Tuning a nanobody against a bacterial Immunity 26 family protein

The starting design was a 126-residue nanobody that met its target, a bacterial Immunity 26/phosphotriesterase HocA family protein, with all three CDR loops. All structures and binding effects described here were computed, and none is an experimental finding.

Target sequence: MKKKQKKVVGDIVQIELADGSLCFGRVLNSPLMAFYDLNTTKTPPFEEIINQPILFKVWLMDYAVTSGHWKIIHHADLEEDLQVDVDFYKQDLISKKLFIHRGSNELPATYEQCANLECAAVWDPVHIEDRLRDHYLGLPNKWVESLRIKR

Starting nanobody, numbered sequentially along the chain: EVQLVESGGGLVQPGGSLRLSCAASGRTFDLYAMAWFRQAPGQEREFVAGIVLLRGQTLYADSVRGRFTNSRDNSKNTLYLQMNSLRAEDTAVYYCAASDDLDDDRIFSTSLYTYWGQGTLVTVSS

Modelled complex:
């Protein structure tokens, strides 16, 4: 049974993929998480992790960390560029209308405004692990595909 | 393989409320959508309410919009249907259904859903 954890903004988490390799995330302002572009077989020093580019930022279910599923391996104060608000898109699947989710607001939006945004979805850790695995295998990810804008 | 078990049905007066539960077990992490369908005697199964799981969008048949609310617990193993302001025409066997198919065009159709529960009876009567 994994040990429960209290997550704190700036925590670095280790994510074990199904093949035993490791990826890493950074706890941002709740419920946001950033995921680094790094896939290793051993845990590197934290400086090496946080110097990698960010692959993506999404909303994440708290239990991914608080249950102990993804282990907190280090803490560092959050860099200023990781404290910036992140916009998400929403789409009504019936009307196909698009909106930008910004803070507590939903604002009508165009395809072009939404095209490079993540969908306003809250991810489970198992689906993030699947997304990371597919990325490093050079494969499309079905959960990412399911969240593309529908035309 | 996914197994679905409904509960919470019963007899209720018009204007009353019930909460249905659908417990999912097995290989649930591949599920794309879950839904409630209902079947009254002599009728075909009809869509009631659904949820596209990761996207989080809830969908409702026009006949229940504003009265029924779909929701899911944090564990994502249980789907709920809160039914308020019940009417006699809501009398039916309610079925939970689930799909691992990413076809949004069939979300209202029974054909999208591979996995079905056994149903729970809701009777709305004086």
């Amino acid at each position: 049974m994994k040990k429960k954890q209290k997550k704190v903004v700036g925590d670095i988490v280790q994510i074990e993929l199904a093949d035993g390799s490791l990826c890493f995330g950074r706890v941002l302002n709740s419920p946001l998480m950033a995921f680094y572009d790094l896939n290793t077989t051993k845990t590197p020093p934290f400086e090496e992790i946080i110097n990698q580019p960010i692959l993506f930022k999404v909303w994440l279910m708290d239990y991914a960390v608080t249950s102990g599923h993804w282990k907190i391996i280090h803490h560092a104060d959050l860099e200023e560029d990781l404290q910036v608000d992140v916009d998400f898109y929403k789409q009504d699947l019936i009307s196909k209308k698009l909106f930008i989710h910004r803070g507590s607001n939903e604002l009508p939006a165009t395809y072009e405004q939404c095209a490079n945004l993540e969908c306003a979805a809250v991810w489970d850790p198992v689906h993030i692990e699947d997304r990371l695995r597919d990325h490093y295998l050079g494969l499309p990810n079905k959960w990412v595909e399911s969240l593309r804008i529908k035309r | 393989e996914v197994q679905l078990v409904e509960s919470g049905g019963g007899l209720v007066q018009p204007g009353g409320s019930l909460r249905l539960s659908c417990a999912a077990s097995g290989r649930t992490f591949d599920l794309y959508a879950m839904a409630w369908f209902r079947q009254a005697p002599g009728q075909e199964r009809e869509f009631v309410a659904g949820i596209v799981l990761l996207r989080g969008q809830t969908l409702y048949a026009d006949s229940v919009r504003g009265r029924f609310t779909n929701s899911r617990d944090n564990s994502k193993n249980t789907l709920y249907l809160q039914m308020n302001s019940l009417r006699a025409e809501d009398t039916a066997v309610y079925y939970c259904a689930a799909s691992d198919d990413l076809d949004d065009d069939r979300i209202f159709s029974t054909s999208l859903y591979t996995y079905w529960g056994q149903g729970t009876l809701v009777t709305v009567s004086s």

In CDR2, L54 rested among target residues A121, W123, W143 and L147, while its neighbour R55 lay along target L93, C119 and L147 and hydrogen-bonded to the backbone of S146 and R148. CDR1 met the target helices around V126 and K142, and CDR3 touched target K142, K150 and I94. Every replacement below was made in the nanobody, on the running best of the time.

The first design, V52A/R55N, was a far poorer predicted binder than the start. Both CDR2 residues had touched target L93, and both became shorter. The model could not place the nanobody reliably, so neither the new contacts nor each replacement's share of the loss could be read.

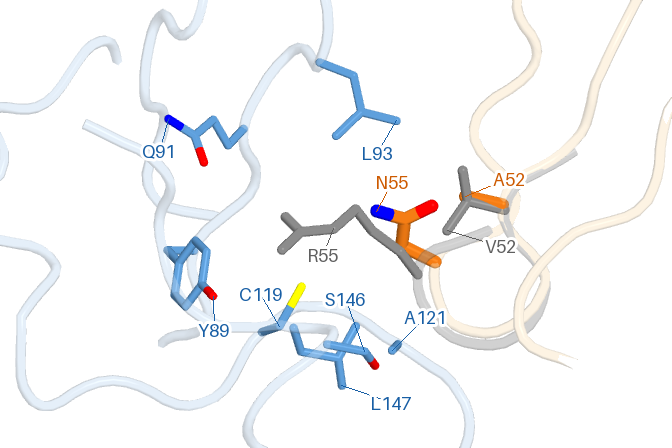
V52A/R55N near target L93, C119 and L147, with old side chains gray, new ones orange and target residues blue. Only one of the repeated predictions is pictured each time, with dashes for its possible hydrogen bonds; some don't hold up in repeat predictions, and the text doesn't count them.

With Q57I/L59I, also in CDR2, predicted affinity fell. Isoleucine at 57 still touched target L93 but lacked glutamine's hydrogen bonds to D92 and the L93 backbone. At 59, contact with target I94 gave way to a glancing touch on L93. Either loss could have mattered.

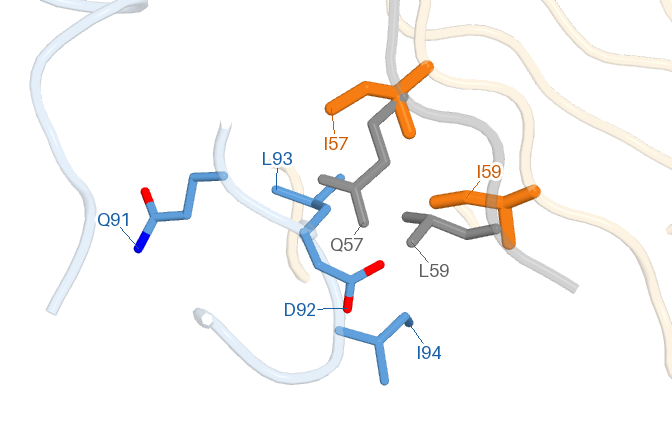
Q57I/L59I beside target D92, L93 and I94.

I107L, in CDR3, was favored by the calculation and became the running best. Neither side chain touched the target consistently in this comparison, so the contacts did not explain the gain.

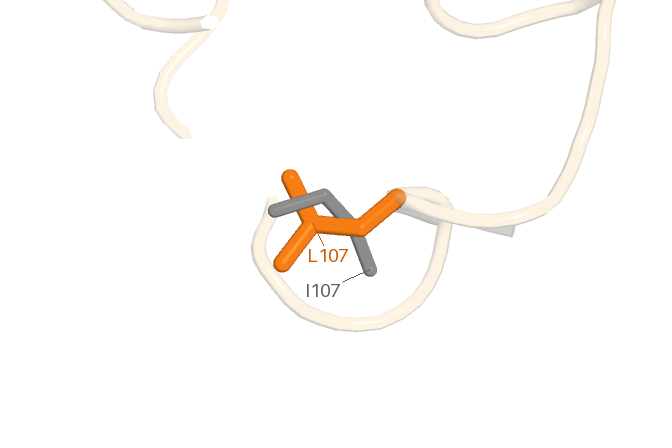
I107L, with no target residue close enough to be drawn.

L54V/R55Q/Q57W/L102R made the modelled interaction much weaker, and no dependable binding position emerged. The design shortened both central CDR2 side chains, added bulk at 57 and put a positive charge where L102 had touched target K142. Any of these might have been responsible.

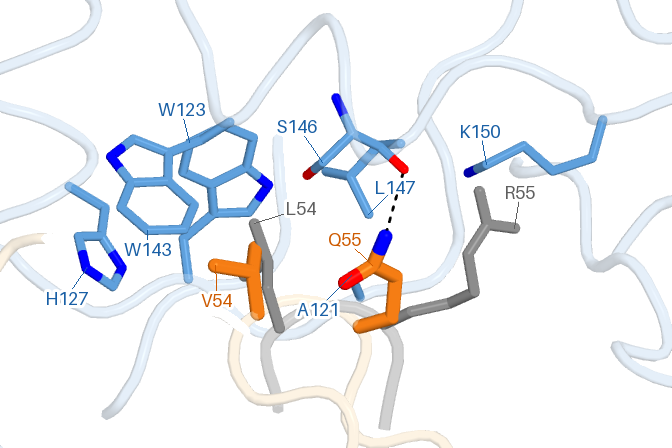
L54V and R55Q near target W123, W143 and L147.

L54M alone gave a poorer predicted binder. The unbranched methionine kept target W123, W143 and L147 but lost A121. In CDR1, F29 lost its side-chain contacts with target H127 and D130, and D30 its salt bridge to K142, suggesting that the replacement had shifted the fit of the neighbouring loop.

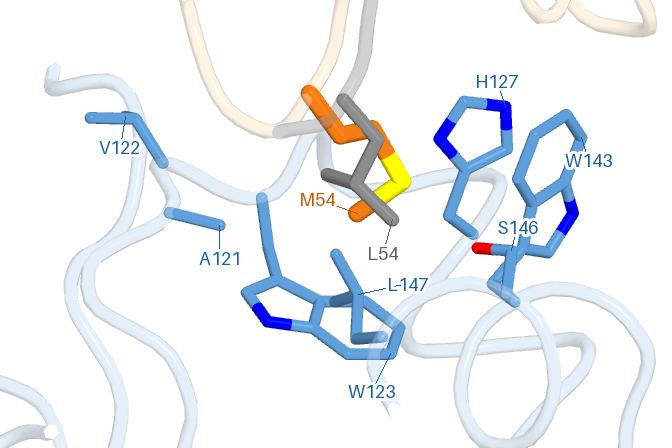
L54M among target A121, W123, W143 and L147.

Predicted affinity rose with L31I/L102F, which was carried forward. Residue 31 only grazed target W143 before and after. In CDR3, phenylalanine kept leucine's contacts with target K142 and S146 and also reached W143. An aromatic ring plausibly suited that tryptophan and the lysine's hydrocarbon stem, although the two replacements were not tested separately.

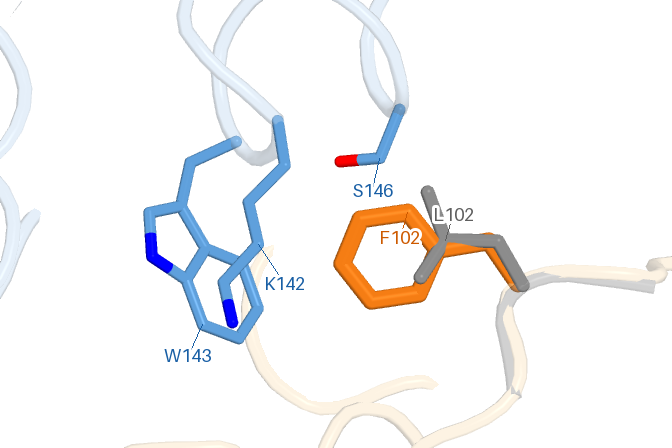
L102F against target K142, W143 and S146.

F29T/L54F/R55W/F108Y was strongly disfavored by the calculation. F54 kept leucine's partners, and W55 spread onto target Y89, Q91 and K150 but lost the hydrogen bond to the R148 backbone. T29 covered less of the target helix, and Y108 nearly lost target I94. Broader contact at 55 was not enough to make this combination work.

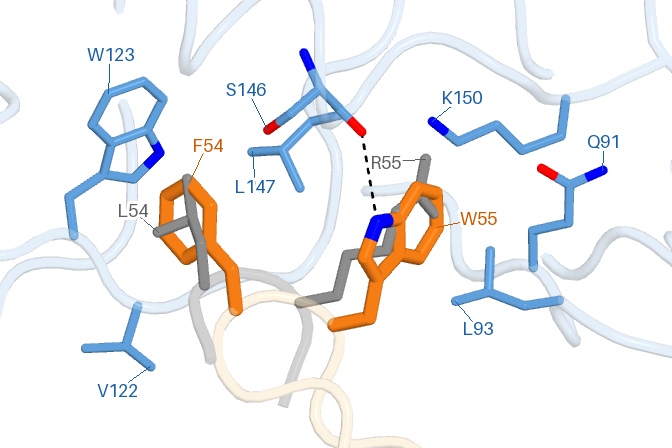
L54F and R55W near target L93, W123, L147 and K150.

R55N, now on its own, lowered predicted affinity sharply. Asparagine touched only target L147, giving up L93, C119 and the hydrogen bonds to the S146 and R148 backbone. A new bond from nanobody Q57 to the target Q91 backbone did not compensate. Arginine's combination of a long stem and a hydrogen-donating tip seemed important, even near the like charge of target K150.

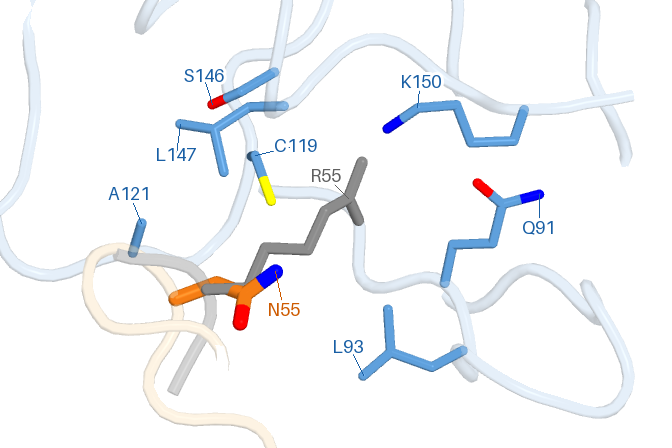
R55N near target L93, C119, S146 and L147.

The modelled interaction got weaker with I31F/F102W. Residue 31 still only brushed target W143, while the larger ring at 102 kept K142 and S146 but lost W143. That loss, or the extra bulk at 31, may have been the cost.

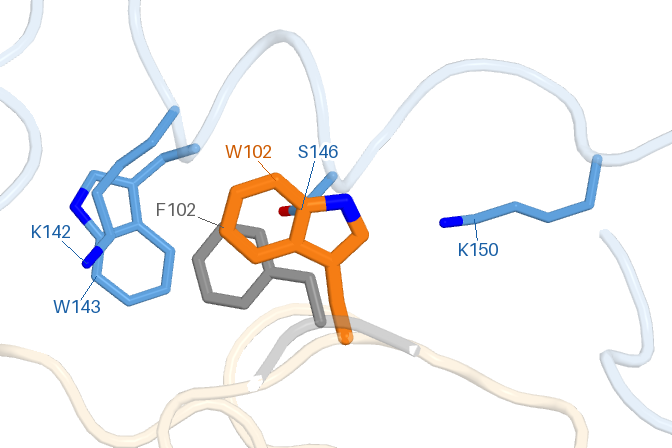
F102W beside target K142, W143 and S146.

D30Y, in CDR1, was disfavored. Aspartate had formed a salt bridge with target K142, whereas tyrosine merely skimmed W143. Nanobody Q57 gained a hydrogen bond to target D92, but trading a charge pair for a ring with little to lean on appeared to be a net loss.

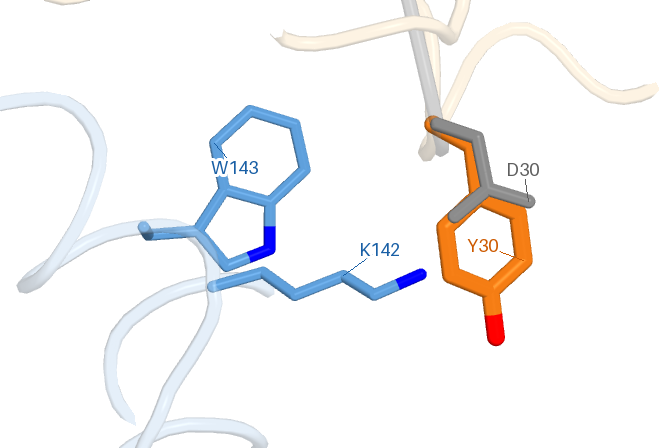
D30Y near target K142 and W143.

L54M/D104S left predicted affinity about the same and was not kept. This time M54 formed a backbone-to-backbone hydrogen bond with target V122. In CDR3, serine exchanged the salt bridge to target K150 for a hydrogen bond to K96, with which nanobody D105 also paired. Contacts around F29, Y32, Q57 and F102 shifted too, and gains and losses apparently balanced.

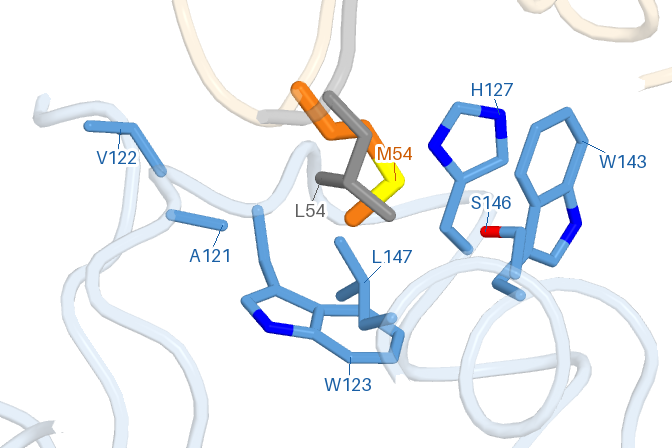
L54M near target V122, W123, W143 and L147.

F29N made no clear difference to the modelled interaction, and the running best stood. Asparagine lost the ring's contacts with target H127 and D130 but kept V126 and the backbone hydrogen bond to H127. The ring therefore seemed to contribute little.

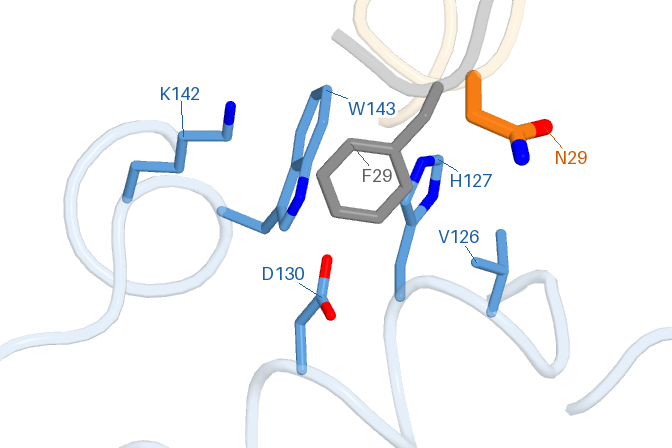
F29N beside target V126, H127 and D130.

Y32F/L54M/F102W/D104S was a better predicted binder and became the running best. Tyrosine at 32 had touched only target S146, whereas phenylalanine, lacking the hydroxyl, also lay against K142 and W143. W102 left those two residues and touched target L93 along with S146. M54 again formed the backbone bond to target V122. The salt bridges from D30 and D104 disappeared, and R55 was no longer close to target K150.

Only Y32F was new here, and the other replacements had appeared in neutral or poorer designs. F32 may have covered the surface that W102 vacated, but no variant isolated its effect, so the gain belonged to the combination.

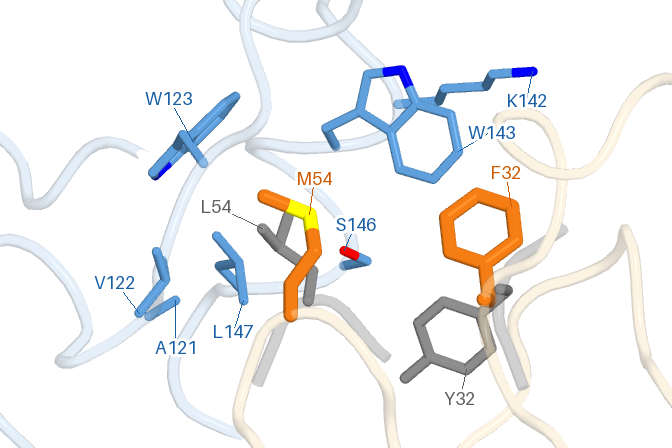
Y32F and L54M near target V122, W123, K142, W143 and L147.

With F29S, predicted affinity was essentially unchanged, so phenylalanine stayed. Serine gave up contact with target D124 and V126, yet the backbone hydrogen bond to H127 survived. As with asparagine, the main chain appeared to matter more than the side chain.

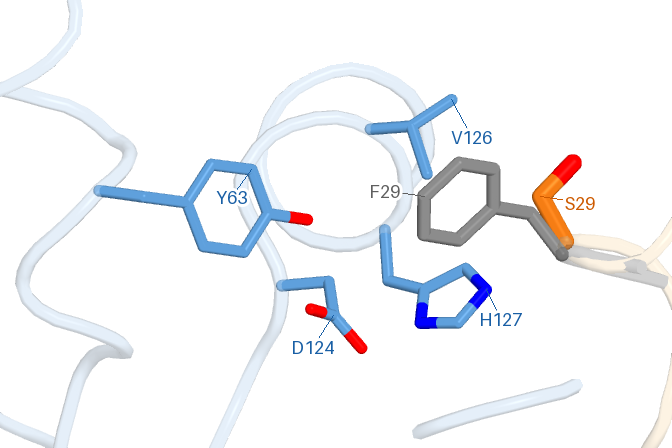
F29S near target D124, V126 and H127.

R55P was a much poorer predicted binder. Proline touched target C119, A121 and L147, but lost L93 and could not donate hydrogen bonds to the S146 and R148 backbone. Nanobody M54 also lost its bond to target V122, perhaps because proline constrained the loop. The return of the D30 salt bridge did not make up the difference.

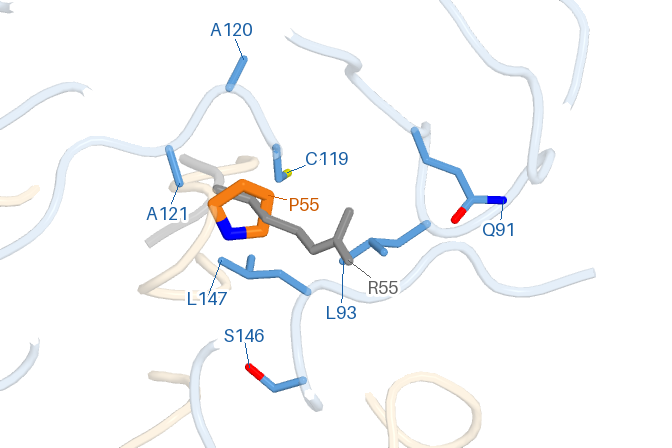
R55P near target C119, A121 and L147.

R55Y also weakened the modelled interaction greatly. Tyrosine preserved arginine's contacts with target L93, C119 and L147, and the D30 salt bridge returned, but the hydrogen bonds to the target backbone were gone. This was the clearest sign that nonpolar contact alone could not substitute for arginine's tip.

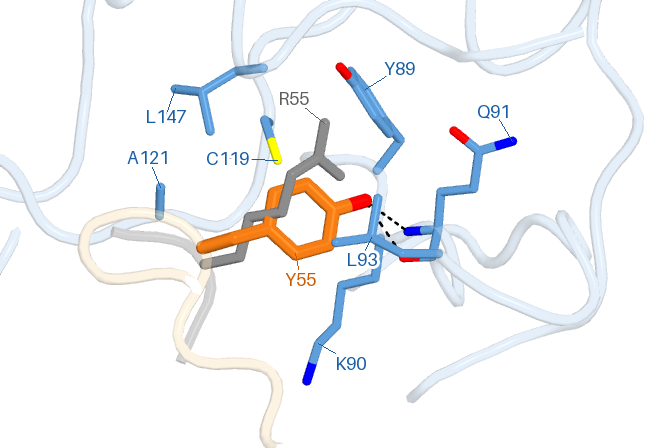
R55Y against target L93, C119 and L147.

The best design overall carried L31I/Y32F/L54M/L102W/D104S/I107L and was a far better predicted binder than the start, with a confidently modelled interface. In its final model, L107 touched target L93, and D105 formed a salt bridge with target K150.

Final nanobody: EVQLVESGGGLVQPGGSLRLSCAASGRTFDIFAMAWFRQAPGQEREFVAGIVLMRGQTLYADSVRGRFTNSRDNSKNTLYLQMNSLRAEDTAVYYCAASDDWDSDRLFSTSLYTYWGQGTLVTVSS

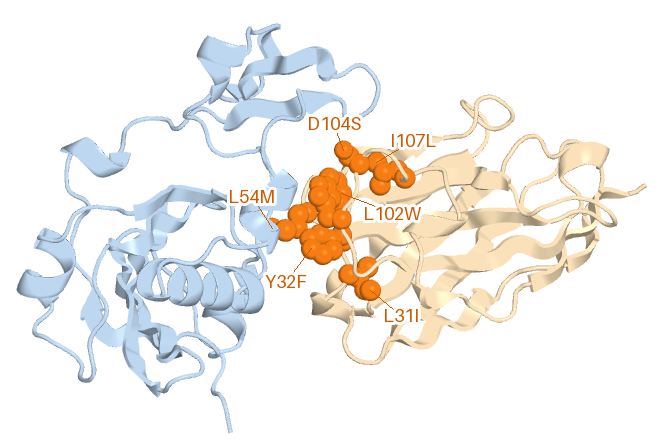
The final complex, with the target pale blue, the nanobody pale orange and the side chains that differ from the start as orange spheres.

Above all, the predictions favored arginine at nanobody position 55, lying along target L93, C119 and L147 and hydrogen-bonding to the backbone of S146 and R148. Every design that replaced it was a far poorer predicted binder, whether the substitute was polar, aromatic or proline. Beside it, target W123, W143 and L147 suited a hydrophobic residue at 54, either leucine or, in suitable company, methionine.

The favored combinations also covered target K142, W143 and S146 with an aromatic ring, from position 102 or 32, so those positions are best judged together. The target's L93 and I94 loop was met by hydrophobic V52, L59, L107 and F108, with Q57 supplying a hydrogen bond. Position 29 tolerated smaller polar residues while its backbone bond to target H127 held, and the salt bridges from 30 and 104 were dispensable in the best combination. The calculations argued against replacing R55, putting tyrosine at 30 or changing 57 and 59 together to isoleucine.